Mutating a minibinder against a HAD family hydrolase

The target was a HAD family hydrolase with this sequence: MKTILVDAVQTFVIEDAGIFGEMQDLLERYPNKKIILTNANDEEMEKFGLHDMPYPVFTLKHEPDKTDPKFFKTMLKNFNLQAQDVIYFEHNPEAVKSAQSVGITAYHYDAEERDLEALKRFLDENA

The starting design was a 72-residue minibinder: MDFVARAFATPAAQERLFAAMRRVLTPEEYERVRAEFEAGSPEFRRLLRRYARRFGRSGNPDLDRLYLYHIS

Co-folded model of the target and the binder:
Amino acid sequence: MKTILVDAVQTFVIEDAGIFGEMQDLLERYPNKKIILTNANDEEMEKFGLHDMPYPVFTLKHEPDKTDPKFFKTMLKNFNLQAQDVIYFEHNPEAVKSAQSVGITAYHYDAEERDLEALKRFLDENA
Amino acid sequence: MDFVARAFATPAAQERLFAAMRRVLTPEEYERVRAEFEAGSPEFRRLLRRYARRFGRSGNPDLDRLYLYHIS
């Protein structure tokens, strides 16, 4: 059973609106563990309400950002996971490429289109 | 198509964003960012990431959206 890695700001969390409720409802249909991945430092964690999430939040506080593959290597080690144990969705395609470079199955979620049906297909096929 | 591609898709949007960047970046930084954009260089996105937190502190809504793209 895969752990579902979830992008925070612009994906699970929408600026000025908090949690994207329809996305949370979708994720709750899967018994899989969820982990939120963000670049946020302490100030940004407060700004975007990332202390009040229904899932654990992991960050390296920009040291490095998700665009550096070291982020994902460190994250996997922190949770005692291997790349094949996780799936990921993320709005920044450079972060998606970074995750893929360490063997993570990753989906580019378009934050403008907010296509939850396509996301559901990705989760159904891979989770 | 991702957010950055959409944000810089039109000449009018480019003009607004670069004008805003000029107020936040040094002249040398601005010229570098502009040159990398005109060249179609992958370095352009790296520079946007490098300056993202400065953009988020600027008070400019267009630059704030670039920051939000980066913060993930």
């Amino acid at each position: 059973m895969k752990t579902i890695l979830v992008d925070a700001v612009q994906t699970f969390v929408i600026e000025d609106a908090g949690i994207f409720g329809e996305m949370q409802d979708l994720l709750e249909r899967y018994p899989n563990k969820k982990i939120i991945l963000t670049n946020a430092n302490d100030e940004e964690m407060e700004k975007f309400g990332l202390h009040d999430m229904p899932y654990p939040v992991f960050t390296l506080k920009h040291e490095p950002d998700k665009t550096d593959p070291k982020f994902f290597k460190t994250m996997l080690k922190n949770f005692n996971l291997q790349a094949q144990d996780v799936i990921y969705f993320e709005h920044n395609p450079e972060a998606v490429k970074s995750a893929q470079s360490v063997g993570i199955t990753a989906y580019h979620y378009d934050a403008e289109e907010r296509d939850l049906e396509a996301l559901k297909r990705f989760l159904d096929e891979n989770a | 198509m991702d957010f950055v591609a959409r944000a810089f898709a039109t000449p009018a949007a480019q003009e607004r964003l670069f004008a805003a960047m000029r107020r936040v970046l040094t002249p040398e930084e601005y010229e570098r960012v502009r040159a990398e954009f005109e060249a179609g260089s992958p370095e352009f996105r790296r520079l946007l990431r490098r300056y993202a937190r400065r953009f988020g502190r600027s008070g400019n809504p267009d630059l704030d959206r670039l920051y939000l793209y980066h913060i993930s």

All structures and effects on binding here are a prediction model's best guesses, and none was measured.

The first design changed binder Tyr69 to Phe, in the fifth helix. According to the prediction, it bound about as well as the starting design, which remained the incumbent, or best design so far. Phenylalanine still lay against target His91, Asn92 and Pro93 and kept the backbone hydrogen bond to His91. The hydrogen bond to Asn92 disappeared, suggesting that the tyrosine hydroxyl added little.

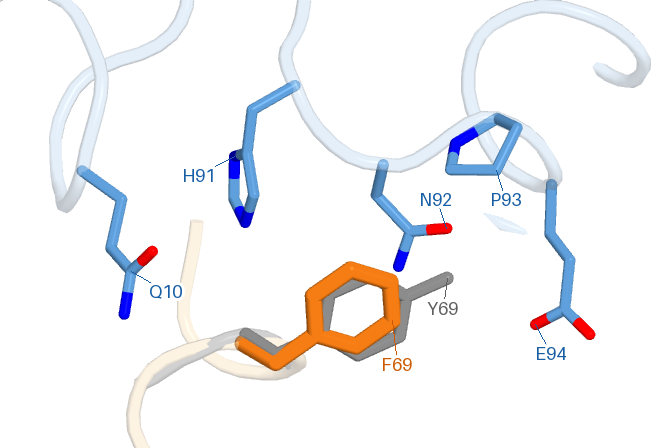
Tyr69 to Phe, with the old side chain in gray, the new one in orange and target residues, including His91, Asn92 and Pro93, in blue. These views use one predicted model apiece and draw its polar contacts as dashes; the discussion ignores those that don't recur across predictions.

Next came Ile71 to Leu with Ser72 to Glu, at the binder's C-terminus. The computed call was a loss of binding. Serine had hydrogen bonded to target Glu90 and, through its backbone, to Ala8, Val9, Thr38 and Lys66. Glutamate formed a salt bridge with Lys66, but lost the Glu90 bond and brought its negative charge close to target Asp7. Leucine gave up contact with target Ala40 and Glu44, so either mutation could have been responsible.

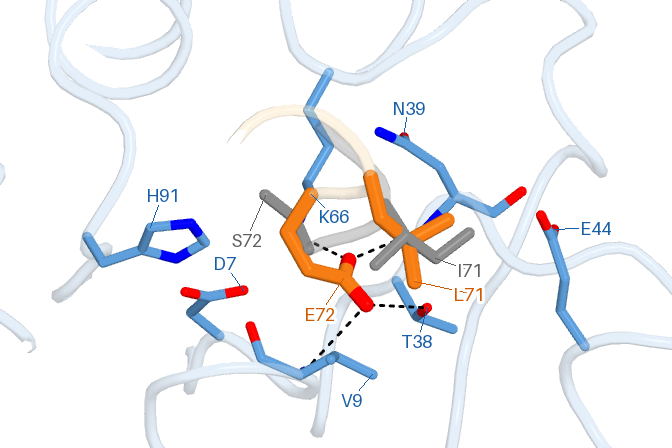
Ile71 to Leu and Ser72 to Glu, with target Asp7, Val9, Asn39 and Lys66.

With binder Ser72 to His alone, predicted binding was greatly diminished. The binder could no longer be placed reliably on the target, leaving no new contacts to inspect. A bulky ring probably could not fit where the small serine had made its hydrogen bonds.

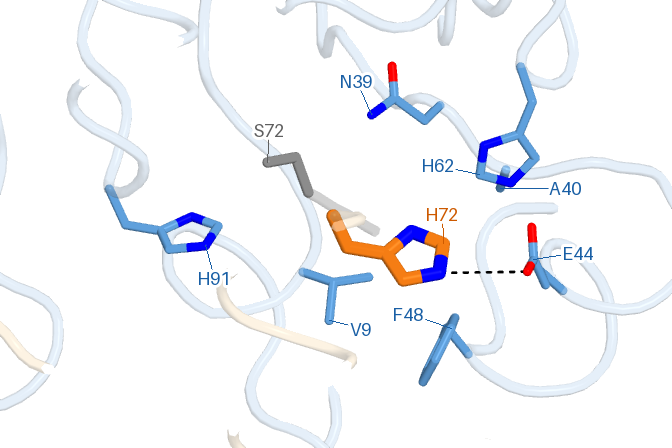
Ser72 to His, with target Val9, Asn39, His62 and His91.

Changing binder Leu68 to His and Ser72 to Met seemed to hurt modelled binding badly, and no dependable arrangement emerged. Leucine, in the fifth helix, had rested against target Gln10, Glu15 and Phe48. A polar ring may have suited that spot poorly, although the long methionine at the terminus could also explain the result.

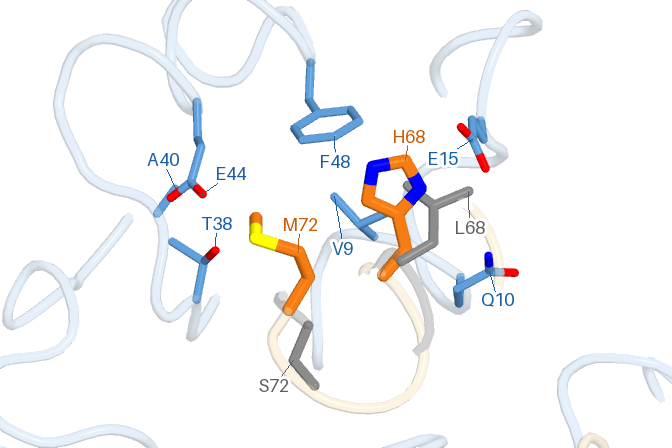
Leu68 to His and Ser72 to Met, with target Val9, Gln10, Glu15 and Phe48.

Asp2 to Trp, in the binder's opening loop, together with Tyr67 to His, in its fifth helix, was predicted to be strongly unfavorable. Aspartate had touched target Pro93, while tyrosine had hydrogen bonded to target Glu44 and leaned on both it and Phe48. The shorter histidine may have fallen short of those partners, but the variant's placement was uncertain and the mutations could not be judged separately.

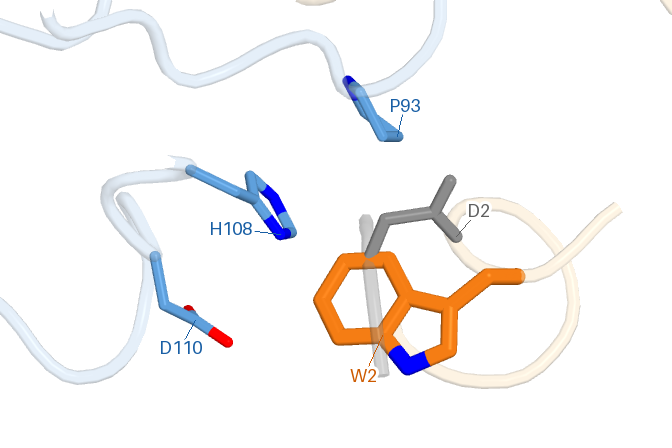
Asp2 to Trp, laid onto the earlier design's pose, with target Pro93, His108 and Asp110.

The design combining Ile71 to Tyr and Ser72 to Val was predicted to bind far worse than the incumbent, with no trustworthy position on the target. The binder's isoleucine had nestled among target Val9, Asn39, Ala40 and Glu44. Both replacements added bulk, and valine also removed serine's hydroxyl, so crowding and lost hydrogen bonding were each plausible.

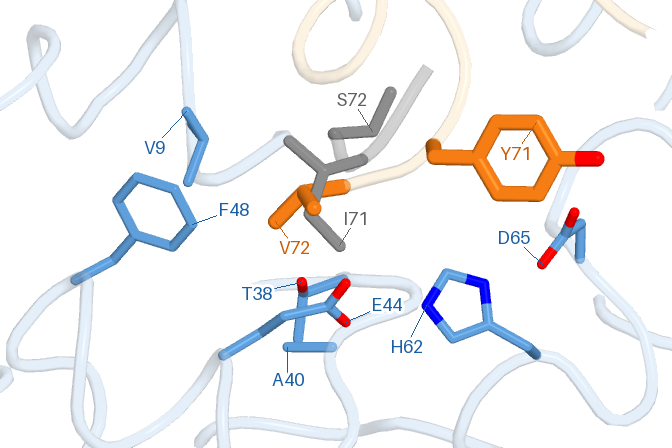
Ile71 to Tyr and Ser72 to Val, with target Val9, Thr38, Ala40 and Glu44.

For Asp64 to Trp, in the binder's fifth helix, with Ser72 to Asp, the computed call was a large loss. The complex was too uncertain to read. Removing Asp64 should have eased repulsion from nearby target Glu15, but tryptophan added considerable bulk, and the new aspartate may have been repelled by target Asp7 and Glu90.

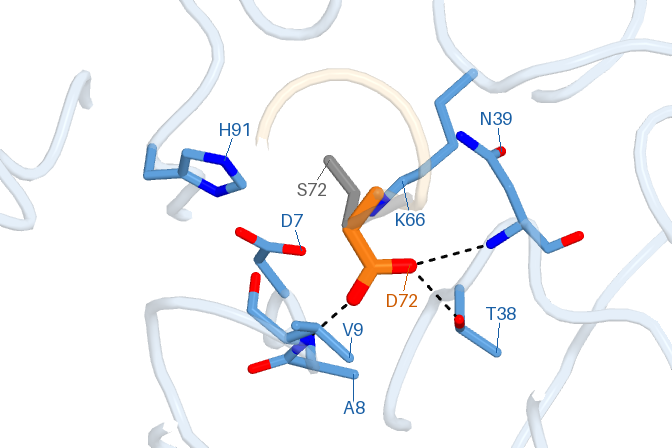
Ser72 to Asp, with target Asp7, Thr38, Asn39 and Lys66.

With Arg6 to Lys, in the binder's first helix, predicted binding was essentially preserved, and the incumbent stayed. Lysine formed a salt bridge with target Asp110 just as arginine had. The positive charge apparently mattered more than the shape of the group carrying it.

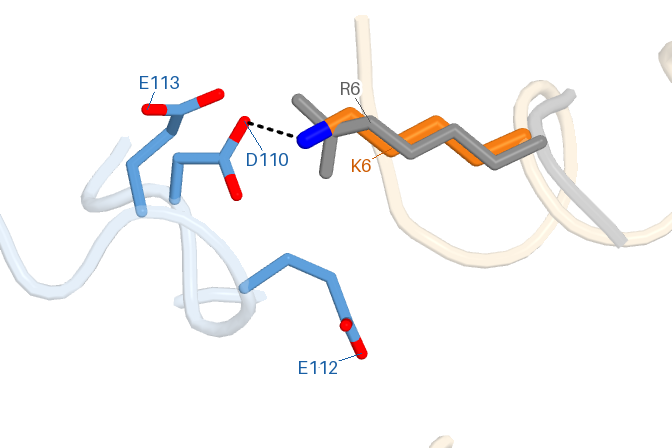
Arg6 to Lys, with target Asp110, Glu112 and Glu113.

Arg53 to Leu, in the binder's fourth helix, paired with Ile71 to Val, seemed not to matter for modelled binding and was not kept. Leucine lost arginine's contact with target His62 and only grazed Glu44. Valine retained most of isoleucine's neighbors and its backbone pairing with target Asn39. Elsewhere, binder His70 gained a hydrogen bond to target His62, and binder Ser72 to target Asp7, so gains may have offset losses.

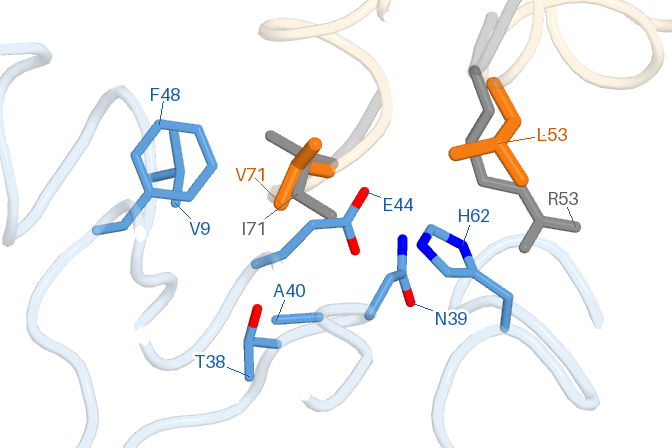
Arg53 to Leu and Ile71 to Val, with target Val9, Asn39, Glu44 and His62.

Binder Ile71 to Tyr on its own was computed to be strongly unfavorable. Isoleucine's fit beside target Val9 and Ala40 gave way to a complex with no reliable geometry, suggesting too little room for a large aromatic ring. This mutation was therefore enough to account for the earlier loss when it was paired with Ser72 to Val.

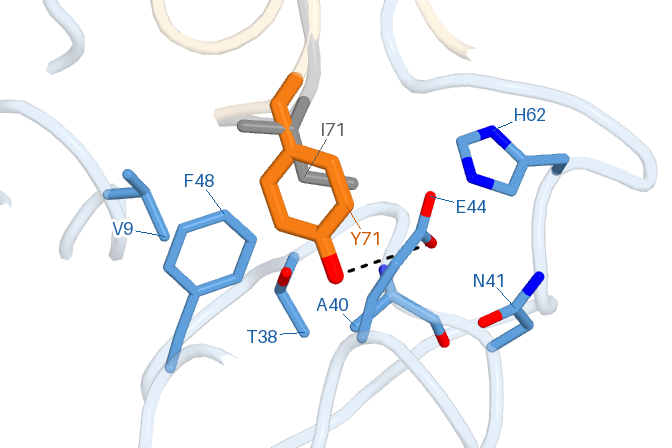
Ile71 to Tyr, with target Val9, Ala40, Glu44 and Phe48.

The next design changed binder Asp64 to Tyr. According to the prediction, it bound better, and it became the incumbent. Where aspartate had sat near the like charge of target Glu15, tyrosine lay against target Lys47 and hydrogen bonded to it. Trading repulsion for a direct contact probably outweighed some loosening at the terminus, where binder Ile71 no longer pressed against target Asn39 and Ala40, and binder Ser72 lost its backbone bond to target Ala8.

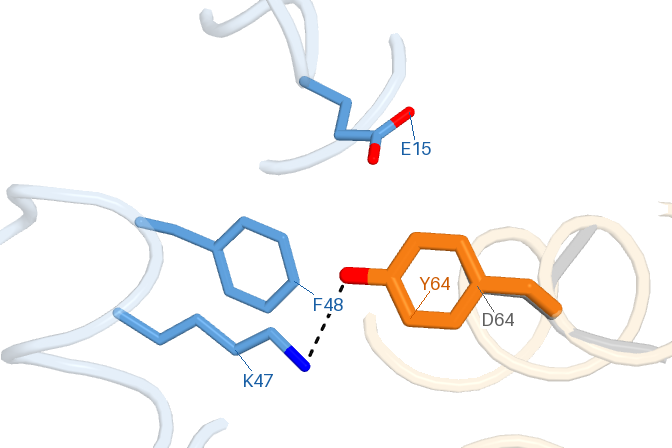
Asp64 to Tyr, with target Glu15, Lys47 and Phe48.

On that background came Ala5 to Glu, in the binder's first helix, with Tyr69 to Phe. The computed call was a gain, and both were carried forward. Position 5 made no lasting target contact before or after, and phenylalanine again dropped the hydrogen bond to target Asn92. Binder Arg49 gained a salt bridge with target Asp65 and a hydrogen bond to Thr67, but contacts at the mutated sites did not explain the improvement.

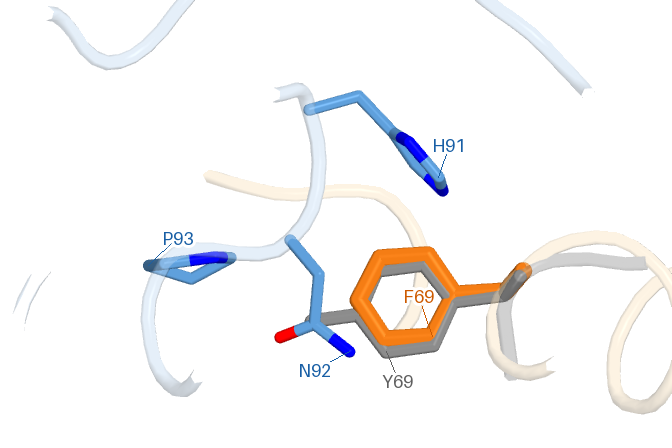
Tyr69 to Phe, with target His91, Asn92 and Pro93.

With Asn60 to Asp, in a binder loop, and His70 to Phe, in the fifth helix, predicted binding was enhanced, giving a new incumbent. Neither residue at position 60 engaged the target steadily, and position 70 simply kept its backbone hydrogen bond to target Asn39. The effect may have been indirect, and neither mutation could be credited alone. Binder Arg53 gained a salt bridge with target Glu44, and binder Leu68 and Ile71 reached target Val9 and Ala40, respectively, while some packing against target Pro93 and Lys66 was lost.

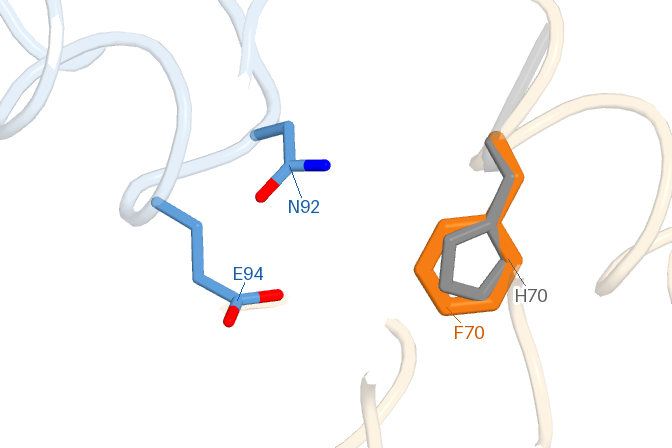
His70 to Phe, with target Asn92 and Glu94.

Changing Arg49 to Ile and Arg53 to Glu, both in the binder's fourth helix, seemed to hurt modelled binding severely. Isoleucine still touched target Thr67 but could not replace arginine's salt bridges with Asp65 and Glu94. Glutamate held on to target His62, yet faced Glu44 with a like charge where there had been a salt bridge. This acidic surface appeared to prefer positive partners.

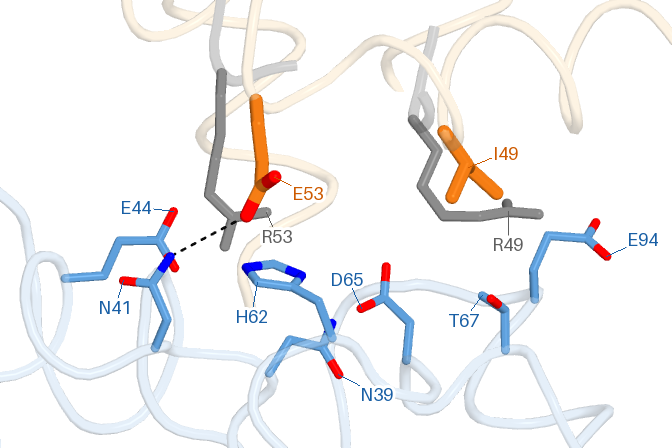
Arg49 to Ile and Arg53 to Glu, with target Glu44, His62, Asp65, Thr67 and Glu94.

Binder Arg49 to Val with Tyr67 to Leu was predicted to be strongly unfavorable, and no convincing bound arrangement was found. Valine had no charge to offer target Asp65 and Glu94, and leucine had no hydroxyl for target Glu44. Either loss might have mattered, as each position had already figured in another poorly rated pair.

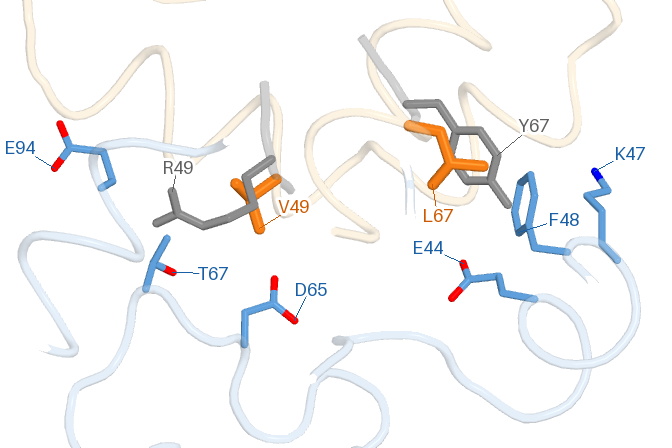
Arg49 to Val and Tyr67 to Leu, with target Glu44, Phe48, Asp65 and Glu94.

The design carrying Leu68 to Ile and Phe70 to Tyr was predicted to bind worse than the incumbent. Isoleucine kept leucine's neighbors, target Val9, Gln10, Glu15 and Phe48, and tyrosine kept the backbone bond to target Asn39. However, binder Arg53 lost its salt bridge with target Glu44, and binder Tyr67 came away from target Phe48. Isoleucine branches closer to the backbone than leucine does, which may have shifted the helix.

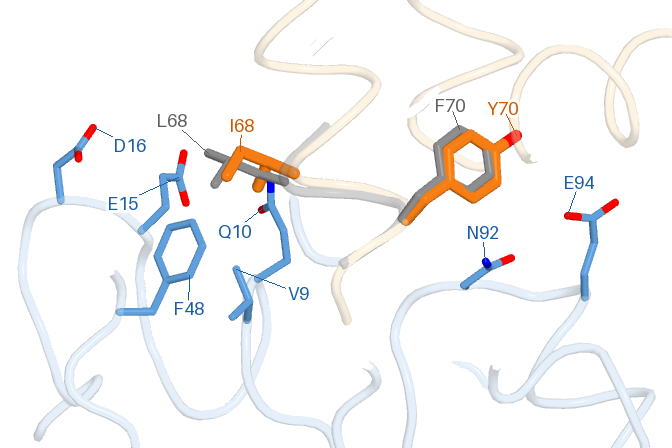
Leu68 to Ile and Phe70 to Tyr, with target Val9, Glu15, Phe48 and Asn92.

For binder Leu68 to Ile with Phe69 to Met, the computed call was a large loss. Isoleucine no longer reached target Val9 or Glu15. Methionine kept the backbone bond to target His91 but settled against Gln10, whereas the ring had covered His91 and Asn92. Binder Arg53 again lost its salt bridge. Poorer packing at either mutated site could have contributed.

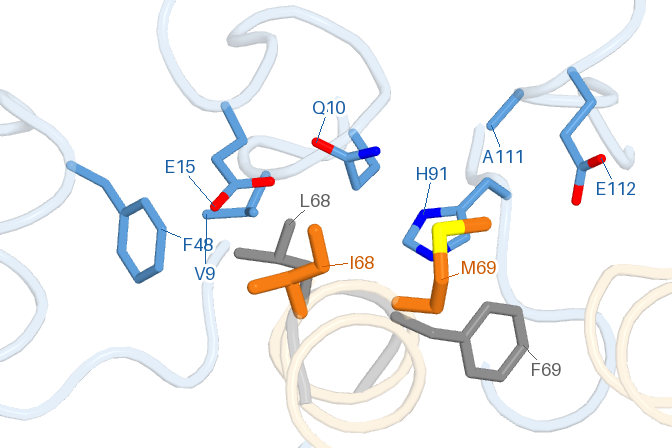
Leu68 to Ile and Phe69 to Met, with target Gln10, Glu15, Phe48 and His91.

With binder Leu68 to Ile and Phe69 to Tyr, predicted binding was greatly diminished. Tyrosine reproduced phenylalanine's contacts, but isoleucine lost target Val9 and Gln10, and the salt bridge from binder Arg53 to target Glu44 broke once more. Since every design with Ile68 lost that bridge and fared worse, isoleucine was the likelier cause, although it was never tested alone.

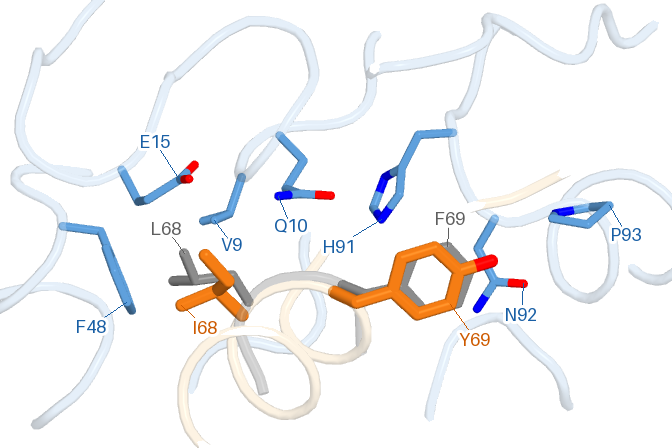
Leu68 to Ile and Phe69 to Tyr, with target Val9, Gln10, Phe48, His91 and Asn92.

The best design overall carried Ala5 to Glu, Asn60 to Asp, Asp64 to Tyr, Tyr69 to Phe and His70 to Phe. It was predicted to bind far better than the starting design, with a confidently modelled interface.

Its sequence was: MDFVERAFATPAAQERLFAAMRRVLTPEEYERVRAEFEAGSPEFRRLLRRYARRFGRSGDPDLYRLYLFFIS

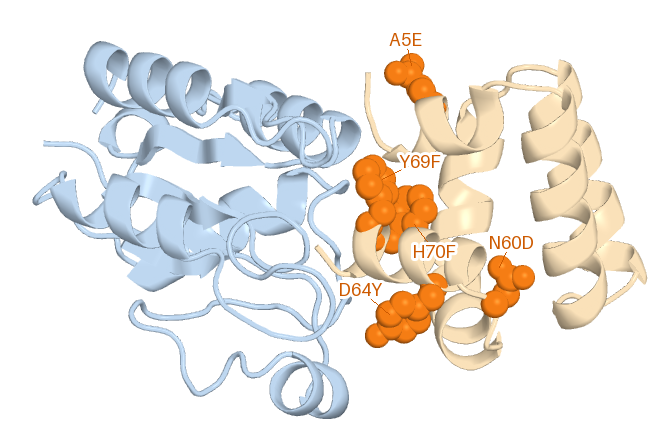
The whole final complex, with the target in pale blue, the binder in pale orange and side chains that differ from the start as orange spheres.

Against this target, the predictions favored an interface carried by the binder's fifth helix and C-terminus. They preferred a small serine at position 72, hydrogen bonding to target Asp7, Lys66 and Glu90, and a compact aliphatic residue at 71, isoleucine or perhaps valine. Position 69 suited an aromatic ring against target His91 and Asn92, position 68 leucine beside target Phe48, and position 67 tyrosine reaching target Glu44. Tyrosine at 64, meeting target Lys47, was the only improvement traced to a single mutation. Glu5, Asp60 and Phe70 arrived in favorable pairs, but their own roles remained unclear.

Around that core, the predictions favored positive side chains at binder positions 6, 49 and 53, facing the target's acidic residues. They most clearly disfavored a bulky ring at 71 or 72. Acidic residues at 53, 64 or 72 and isoleucine at 68 also looked worth avoiding, although most of that evidence came from paired mutations.